A nanobody against cobalamin adenosyltransferase, round by round

The starting design is a 125-residue nanobody that sits against a strand and a neighboring helix of cobalamin adenosyltransferase from Hyphomicrobiales. All structures and binding effects here are computed, and none is measured.

Target sequence: MIETSMSQATALNVPCSIAVIGPDGYLLSFERQDGAMTGSVELAINKAFTAQIFNNGTDRLSVLAQPGAELFGIQHSHNGRVVVFGGGIPIQFQGQVIGAIGVSGGTVAEDVAIAETGAGILTERLVSCGA

Starting nanobody: EVQLLESGGGEVQPGGSLRLSCAASGFTLGYSQMSWYRQAPGKQREWVSTILPSGKTEYAESVKGRFTISRDNAKNTLYLQMSSLRAEDTAVYYCAKYGHYYSVDLDEEEAIGYWGQGTLVTVKP

Predicted structure:
């Protein structure tokens, strides 16, 4: 499940941490590449957590969390586990979040690109299971 | 910074063929889940086809067997090869990139984060 996201991270020369969270909010899978900075571990997990519980990409949540915006201060919720920058993406079925991926270790743009690849592969596997 | 630019639309006779292109910038297309949508005059936009990061493809029933989605990663370009065109295929065709969230329902338009400007395909009687 994580292998394709790791392949993209390697192609971008970005050592990262990748986390997958299931429908109940528990961590299903985690991988840290050699060289991924220590801070990437908790960030990847918390990005997936944030995407799962708020049913929203963490880059979208960033817009809502700016000073003066409706959700300013949300990053302090859940003992500071809420991440308000890109790299977390939820997977939905019929409007319900059934999983999420979180990526950290590169720039925010790199983390988002890697997370999008992983989200697409997770979607592909879930579509295949539903066939 | 994500940009999608469709081209290749035009007028064609029934039974004819066209190849639509979508030039992508701001991301690497070959690692992305990409779709084609279309909107006929007075109708809601409808899903046509999706290509997944692995290269696996899915199609709406109305176009299966007639349309082929593909990509050229060296050119960062998505394609839709349309054949055996019919009057009901007349529509503006849109290139679409996922980004807000991902959905098991590949035809869920709300999951699309970025749209191209569209290219018009007209199948004349």
């Amino acid at each position: 499940m994580i292998e394709t996201s790791m392949s993209q991270a390697t192609a971008l020369n970005v050592p990262c941490s990748i986390a997958v969270i299931g429908p109940d909010g528990y961590l299903l899978s985690f991988e840290r590449q050699d060289g991924a900075m220590t801070g990437s571990v908790e960030l990847a997990i918390n990005k997936a957590f944030t995407a799962q519980i708020f049913n929203n990409g963490t880059d979208r949540l960033s817009v809502l969390a700016q000073p003066g915006a409706e959700l300013f201060g949300i990053q302090h919720s859940h003992n500071g586990r809420v991440v308000v920058f890109g790299g977390g993406i939820p997977i939905q079925f019929q409007g319900q979040v059934i999983g999420a991926i979180g990526v950290s270790g590169g720039t925010v743009a790199e983390d988002v690109a890697i997370a999008e690849t992983g989200a697409g592969i997770l979607t592909e596997r879930l579509v295949s299971c539903g066939a | 910074e994500v940009q999608l630019l469709e081209s290749g639309g035009g007028e064609v006779q029934p039974g004819g063929s066209l190849r639509l292109s979508c030039a992508a910038s701001g991301f690497t297309l070959g690692y992305s889940q990409m779709s084609w949508y279309r909107q006929a005059p007075g109708k809601q936009r409808e899903w046509v086809s999706t290509i997944l990061p692995s290269g696996k493809t899915e199609y709406a029933e109305s176009v299966k067997g007639r349309f082929t989605i593909s990509r050229d990663n060296a050119k960062n370009t998505l394609y839709l090869q349309m054949s055996s065109l019919r009057a009901e295929d007349t529509a503006v065709y849109y290139c679409a990139k996922y980004g807000h969230y991902y959905s098991v329902d590949l035809d869920e338009e709300e999951a699309i984060g970025y749209w191209g400007q569209g290219t018009l395909v007209t199948v004349k009687p």

Numbering is sequential along each chain rather than by an antibody scheme. The binder's CDR3 loop pairs its backbone with the target strand at Pro90 and Gln92, while CDR1 and CDR2 meet the helical stretch from target Glu116 to Ser128. Each round builds on the best design so far and is compared with it.

1. What does D105E do, lengthening the binder aspartate that rests against target Phe93? The prediction is essentially unchanged, and the starting design stays. Glu105 still meets Phe93, and it also touches target Gln94 and hydrogen-bonds to its backbone. These added contacts bring no evident advantage.

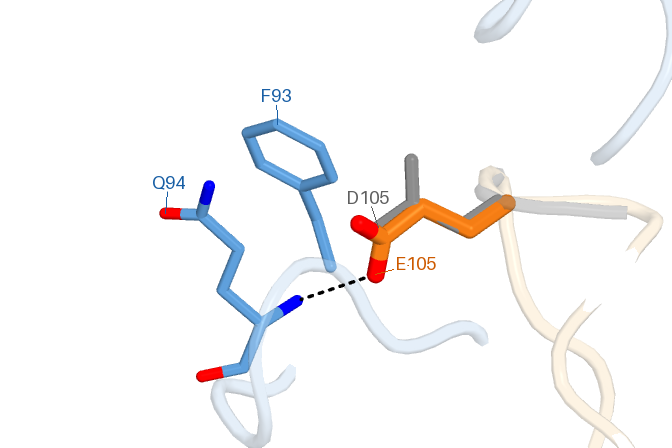
D105E is shown with the old side chain in gray, the new one in orange, and target Phe93 and Gln94 in blue. These views use one predicted model apiece and draw its polar contacts as dashes; the discussion ignores those that don't recur across predictions.

2. How does Y102R fare, given that binder Tyr102 lies against target Ile89, Glu116, Ala119 and Gly120 and pairs its backbone with Pro90 and Gln92? It comes out behind in the prediction and is dropped. The variant cannot be placed reliably, but a flexible, charged side chain probably suits this largely nonpolar patch less well than a ring.

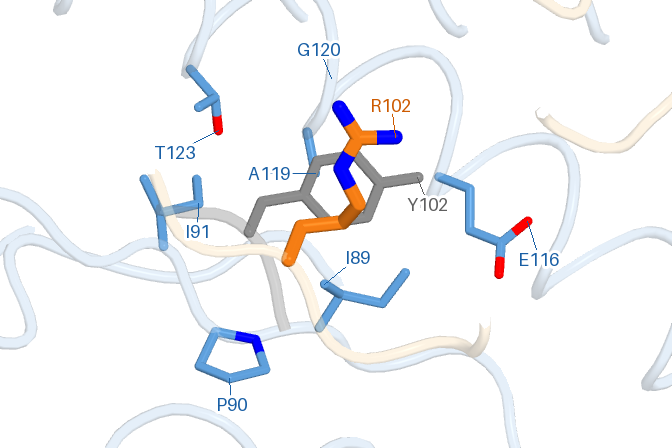
Y102R appears among target Ile89, Pro90, Ile91, Glu116, Ala119, Gly120 and Thr123.

3. What happens when L106W enlarges the binder leucine that touches target Val127? The mutation is computed to be unfavorable, so leucine stays. The new contacts are uncertain. Both side chains are hydrophobic, which suggests that the bulk or shape of tryptophan fits poorly against the helix.

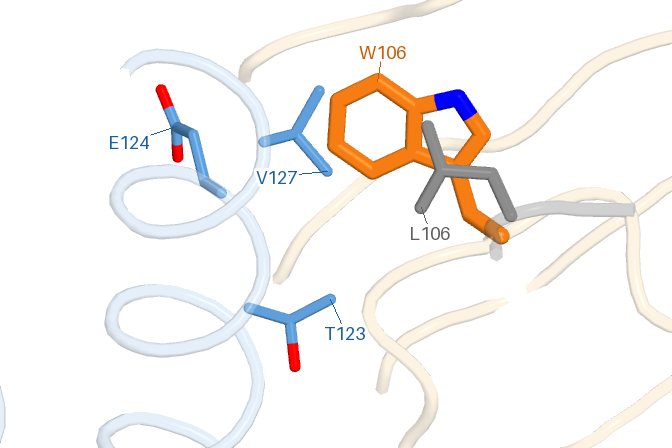
L106W is shown beside target Thr123, Glu124 and Val127.

4. Binder Val104 shares a backbone hydrogen bond with target Gln92 and nestles against Phe93, Leu126 and Val127, so what follows from V104P? The variant falls behind in the prediction and is set aside. No dependable pose emerges, but proline lacks an amide hydrogen and restricts the backbone, either of which could upset the strand pairing.

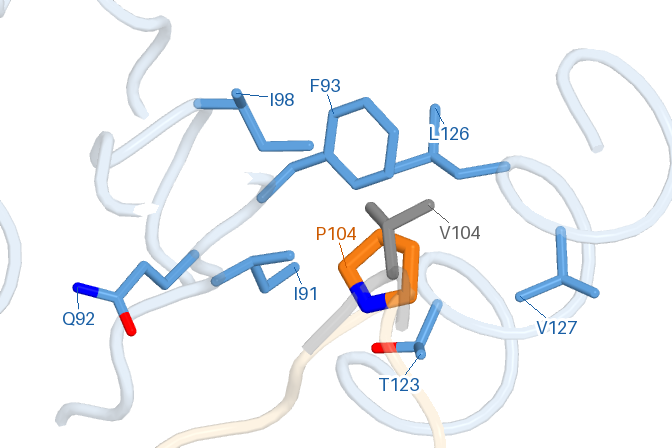
V104P is drawn with nearby target residues, including Gln92, Phe93, Leu126 and Val127.

5. What is the effect of K97R on the binder, whose lysine forms a salt bridge with target Glu116? It is computed to be unfavorable, and lysine is retained. Where the arginine sits is unclear. Since the positive charge is preserved, the reach and shape of the charged group probably matter.

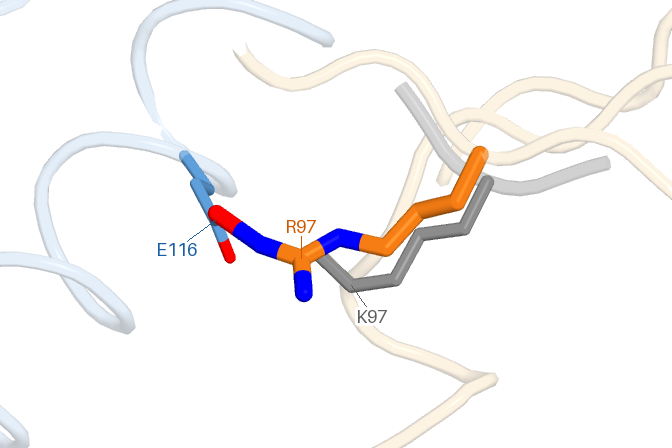
K97R appears next to target Glu116.

6. How do Y31T, Y102E and D105W behave together? Binder Tyr31 touches target Gln8 and Thr117, with a backbone hydrogen bond to the latter; Tyr102 spans the target's strand and helix; and Asp105 meets target Phe93. The combination comes out behind in the prediction and is discarded, with no trustworthy pose. Losing the tyrosine rings may cost packing, but no single mutation can be blamed.

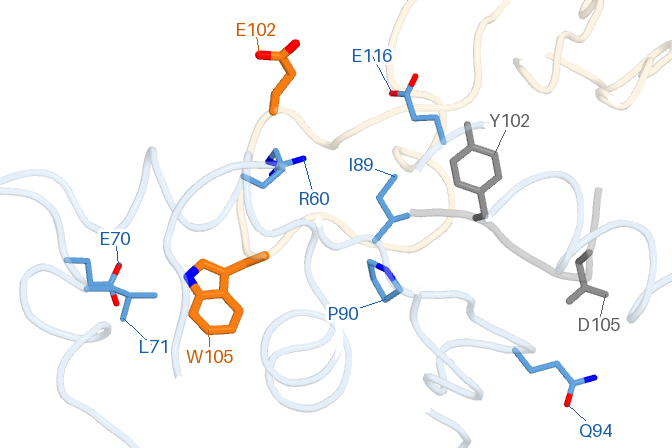
Y102E and D105W are laid onto the earlier design's pose, near target residues including Arg60, Ile89, Pro90, Gln94 and Glu116.

7. What comes of Y101F, which removes the hydroxyl from a binder ring lying on target Pro90 and Gln92? It is computed to be favorable and gives the best design so far. Phe101 touches the same residues, so the contacts do not explain the gain, though the ring alone seems sufficient for this packing.

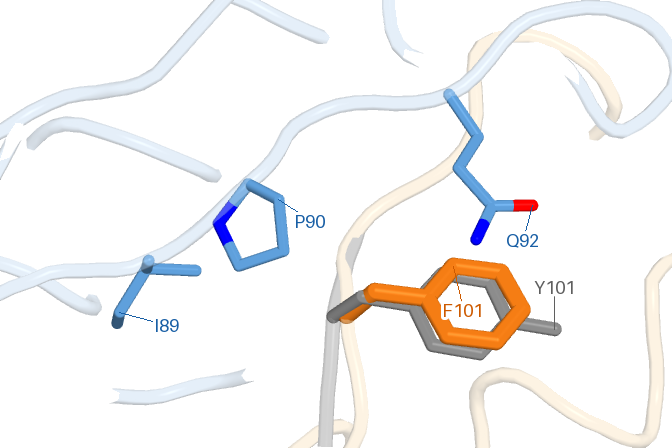
Y101F is shown with target Ile89, Pro90 and Gln92.

8. Binder Ser54 hydrogen-bonds to target Glu124, so how does S54N compare? It comes out far behind in the prediction, and serine stays. The variant's placement is unresolved. Asparagine can also donate hydrogen bonds, but its larger amide may not fit where the short hydroxyl does.

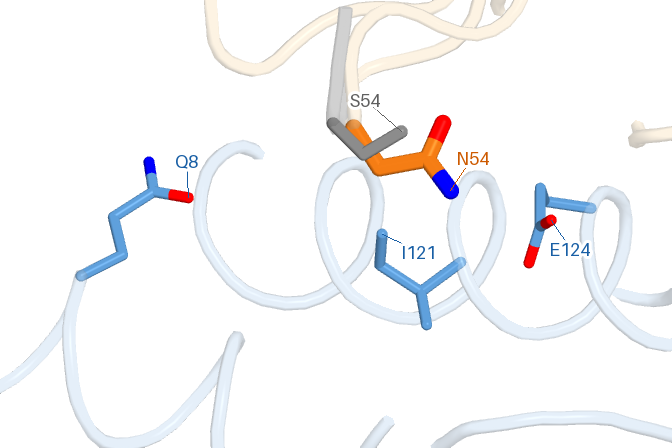
S54N appears with target Gln8, Ile121 and Glu124.

9. What does D105E do alongside Phe101, where binder Asp105 touches target Phe93 and already hydrogen-bonds to the Gln94 backbone? The prediction is about level, and the mutation is not kept. Glu105 preserves those contacts and adds packing against Gln94, suggesting that either acidic side chain can serve here.

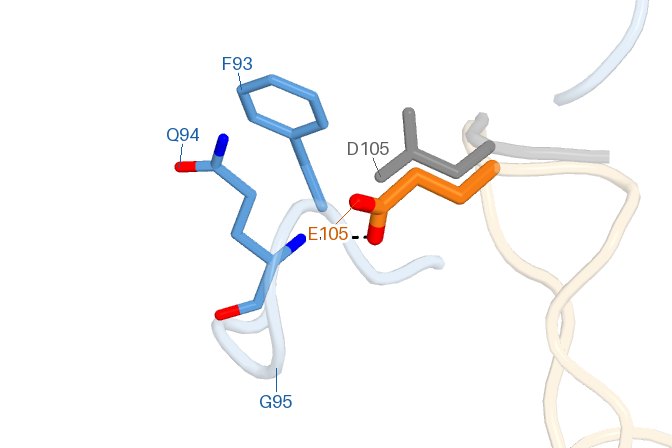
D105E is drawn beside target Phe93, Gln94 and Gly95.

10. What if K56H replaces the binder lysine that lies along target Glu124 and hydrogen-bonds to Ser128? The change is computed to be unfavorable and is left out. Its contacts cannot be assigned with confidence. Histidine is shorter and mostly neutral, so it may lose both the reach to Ser128 and the attraction to Glu124.

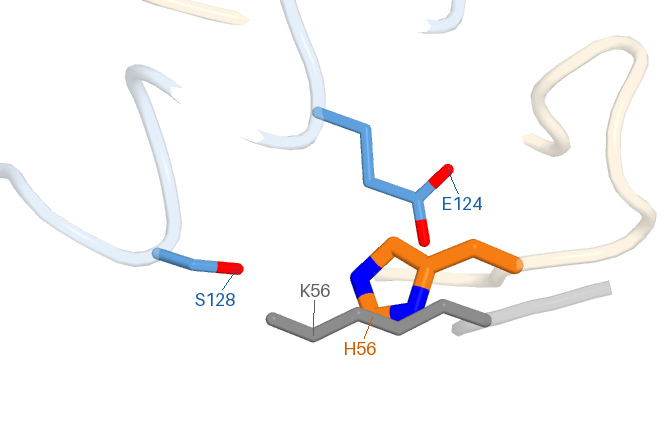
K56H is shown with target Glu124 and Ser128.

11. How does Y102L affect the binder position whose ring meets target Ile89, Glu116, Ala119 and Gly120? It is computed to be strongly unfavorable, and tyrosine remains. With no reliable structure the reason is an inference, but taken with the arginine result, it suggests a need for a broad aromatic side chain that hydrophobicity alone does not meet.

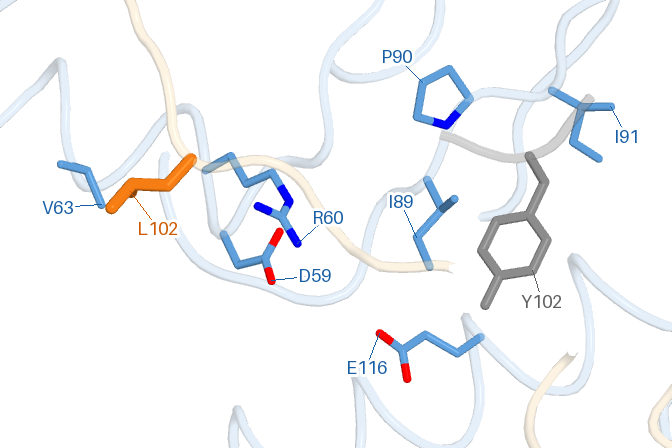
Y102L is laid onto the earlier design's pose, among target residues including Arg60, Ile89, Pro90, Ile91 and Glu116.

12. What happens when K97A trims the binder's salt-bridge partner for target Glu116 to a methyl group? The variant lands far behind in the prediction and is dropped. Its pose is uncertain, but alanine cannot form that bridge. Together with K97R, this suggests that both the charge and the geometry of lysine count.

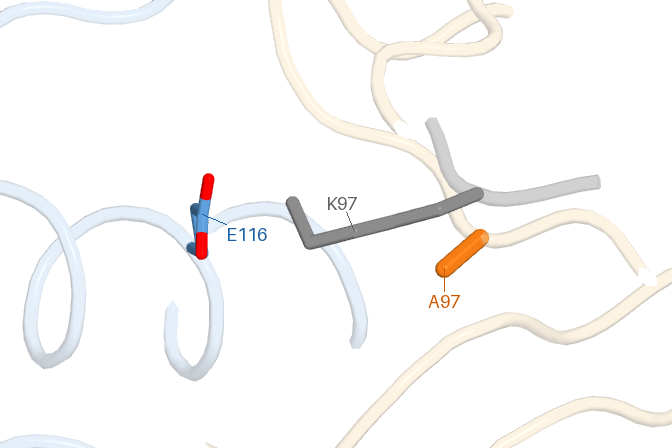
K97A appears beside target Glu116.

13. What do L52F, F101Y and D105E do in combination? Beforehand, binder Leu52 touches target Glu124, Phe101 rests on target Pro90 and Gln92, and Asp105 meets target Phe93 and the Gln94 backbone. The variant comes out far ahead in the prediction, and all three mutations are carried forward. Phe52 reaches target Thr123 as well as Glu124, Tyr101 keeps the ring's contacts, and Glu105 adds packing on Gln94. Elsewhere, binder Tyr31 gains contact with target Ser7, binder Gln33 meets target Gly120, and binder His100 pairs its backbone with target Gly57. Only L52F separates this design from the round 1 variant, which was level with the start. That points to Phe52, at least in the presence of Glu105, perhaps because its ring covers more of the helix.

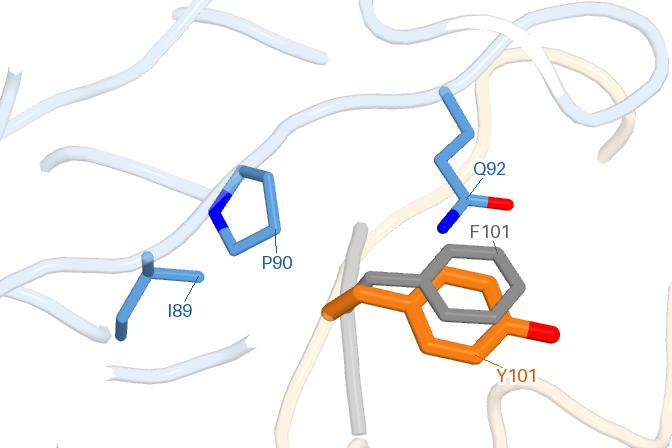
F101Y is drawn with target Ile89, Pro90 and Gln92.

14. Binder Tyr98 makes no lasting contact with the target, so what does Y98P do? It is computed to be favorable and joins the best design so far. Pro98 has no steady target contact either, and binder Gln33 loses its touch on target Gly120. The contacts do not account for the gain; proline may help hold CDR3 in a suitable shape.

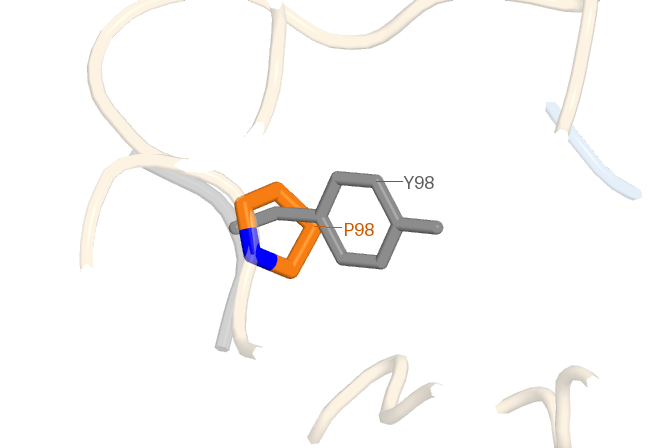
Y98P is shown with no target residue close enough to be drawn.

15. How does the design respond to K56R, E105D and E108D, which all preserve charge? Binder Lys56 meets target Glu124 and Ser128, Glu105 meets target Phe93 and Gln94, and Glu108 only grazes target Gln92. The prediction hardly moves, so none is adopted. Arg56 keeps the lysine's contacts, Asp108 remains marginal, and Asp105 gives up packing on Gln94 but keeps the hydrogen bond. Binder Val104 also loses contact with target Ile98. The swaps seem tolerated as a group, though opposing effects could cancel.

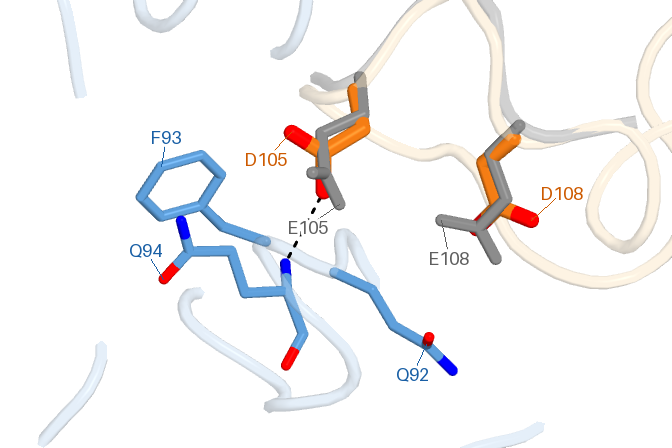
E105D and E108D appear with target Gln92, Phe93 and Gln94.

The best design overall comes from round 14. It differs from the start by L52F, Y98P and D105E, comes out far ahead of it in the prediction, and has a confidently modelled interface.

Final nanobody: EVQLLESGGGEVQPGGSLRLSCAASGFTLGYSQMSWYRQAPGKQREWVSTIFPSGKTEYAESVKGRFTISRDNAKNTLYLQMSSLRAEDTAVYYCAKPGHYYSVELDEEEAIGYWGQGTLVTVKP

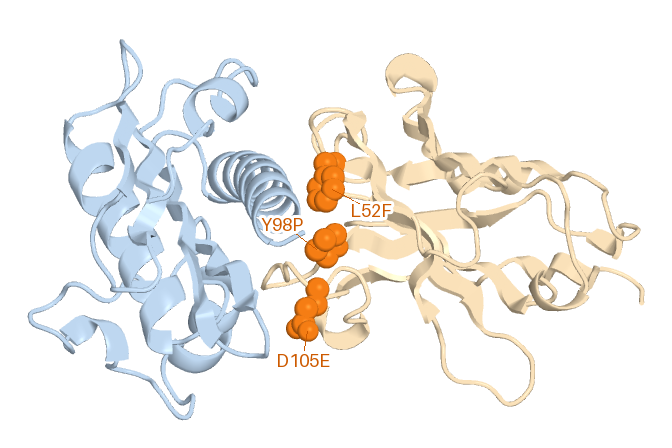
The whole final complex shows the target in pale blue and the binder in pale orange, with side chains that differ from the start as orange spheres.

Against this target, the predictions favor a CDR3 that pairs with the strand at target Pro90 and Gln92. That pairing comes from binder Tyr102 and Val104, whose aromatic and compact hydrophobic side chains also bridge strand and helix. Around them, the favored binder has a ring at 101, where phenylalanine comes out ahead when tested alone, a leucine at 106 against target Val127, and a lysine at 97 facing target Glu116. Proline is favored at 98 despite making no steady contact, and either acidic residue serves at 105.

Near target Glu124, the predictions favor phenylalanine at binder position 52, a small hydroxyl at 54, and a long, positive side chain at 56 that reaches target Ser128. They weigh most heavily against asparagine at 54, alanine at 97 and leucine at 102. They also disfavor histidine at 56, arginine at 97 or 102, proline at 104 and tryptophan at 106.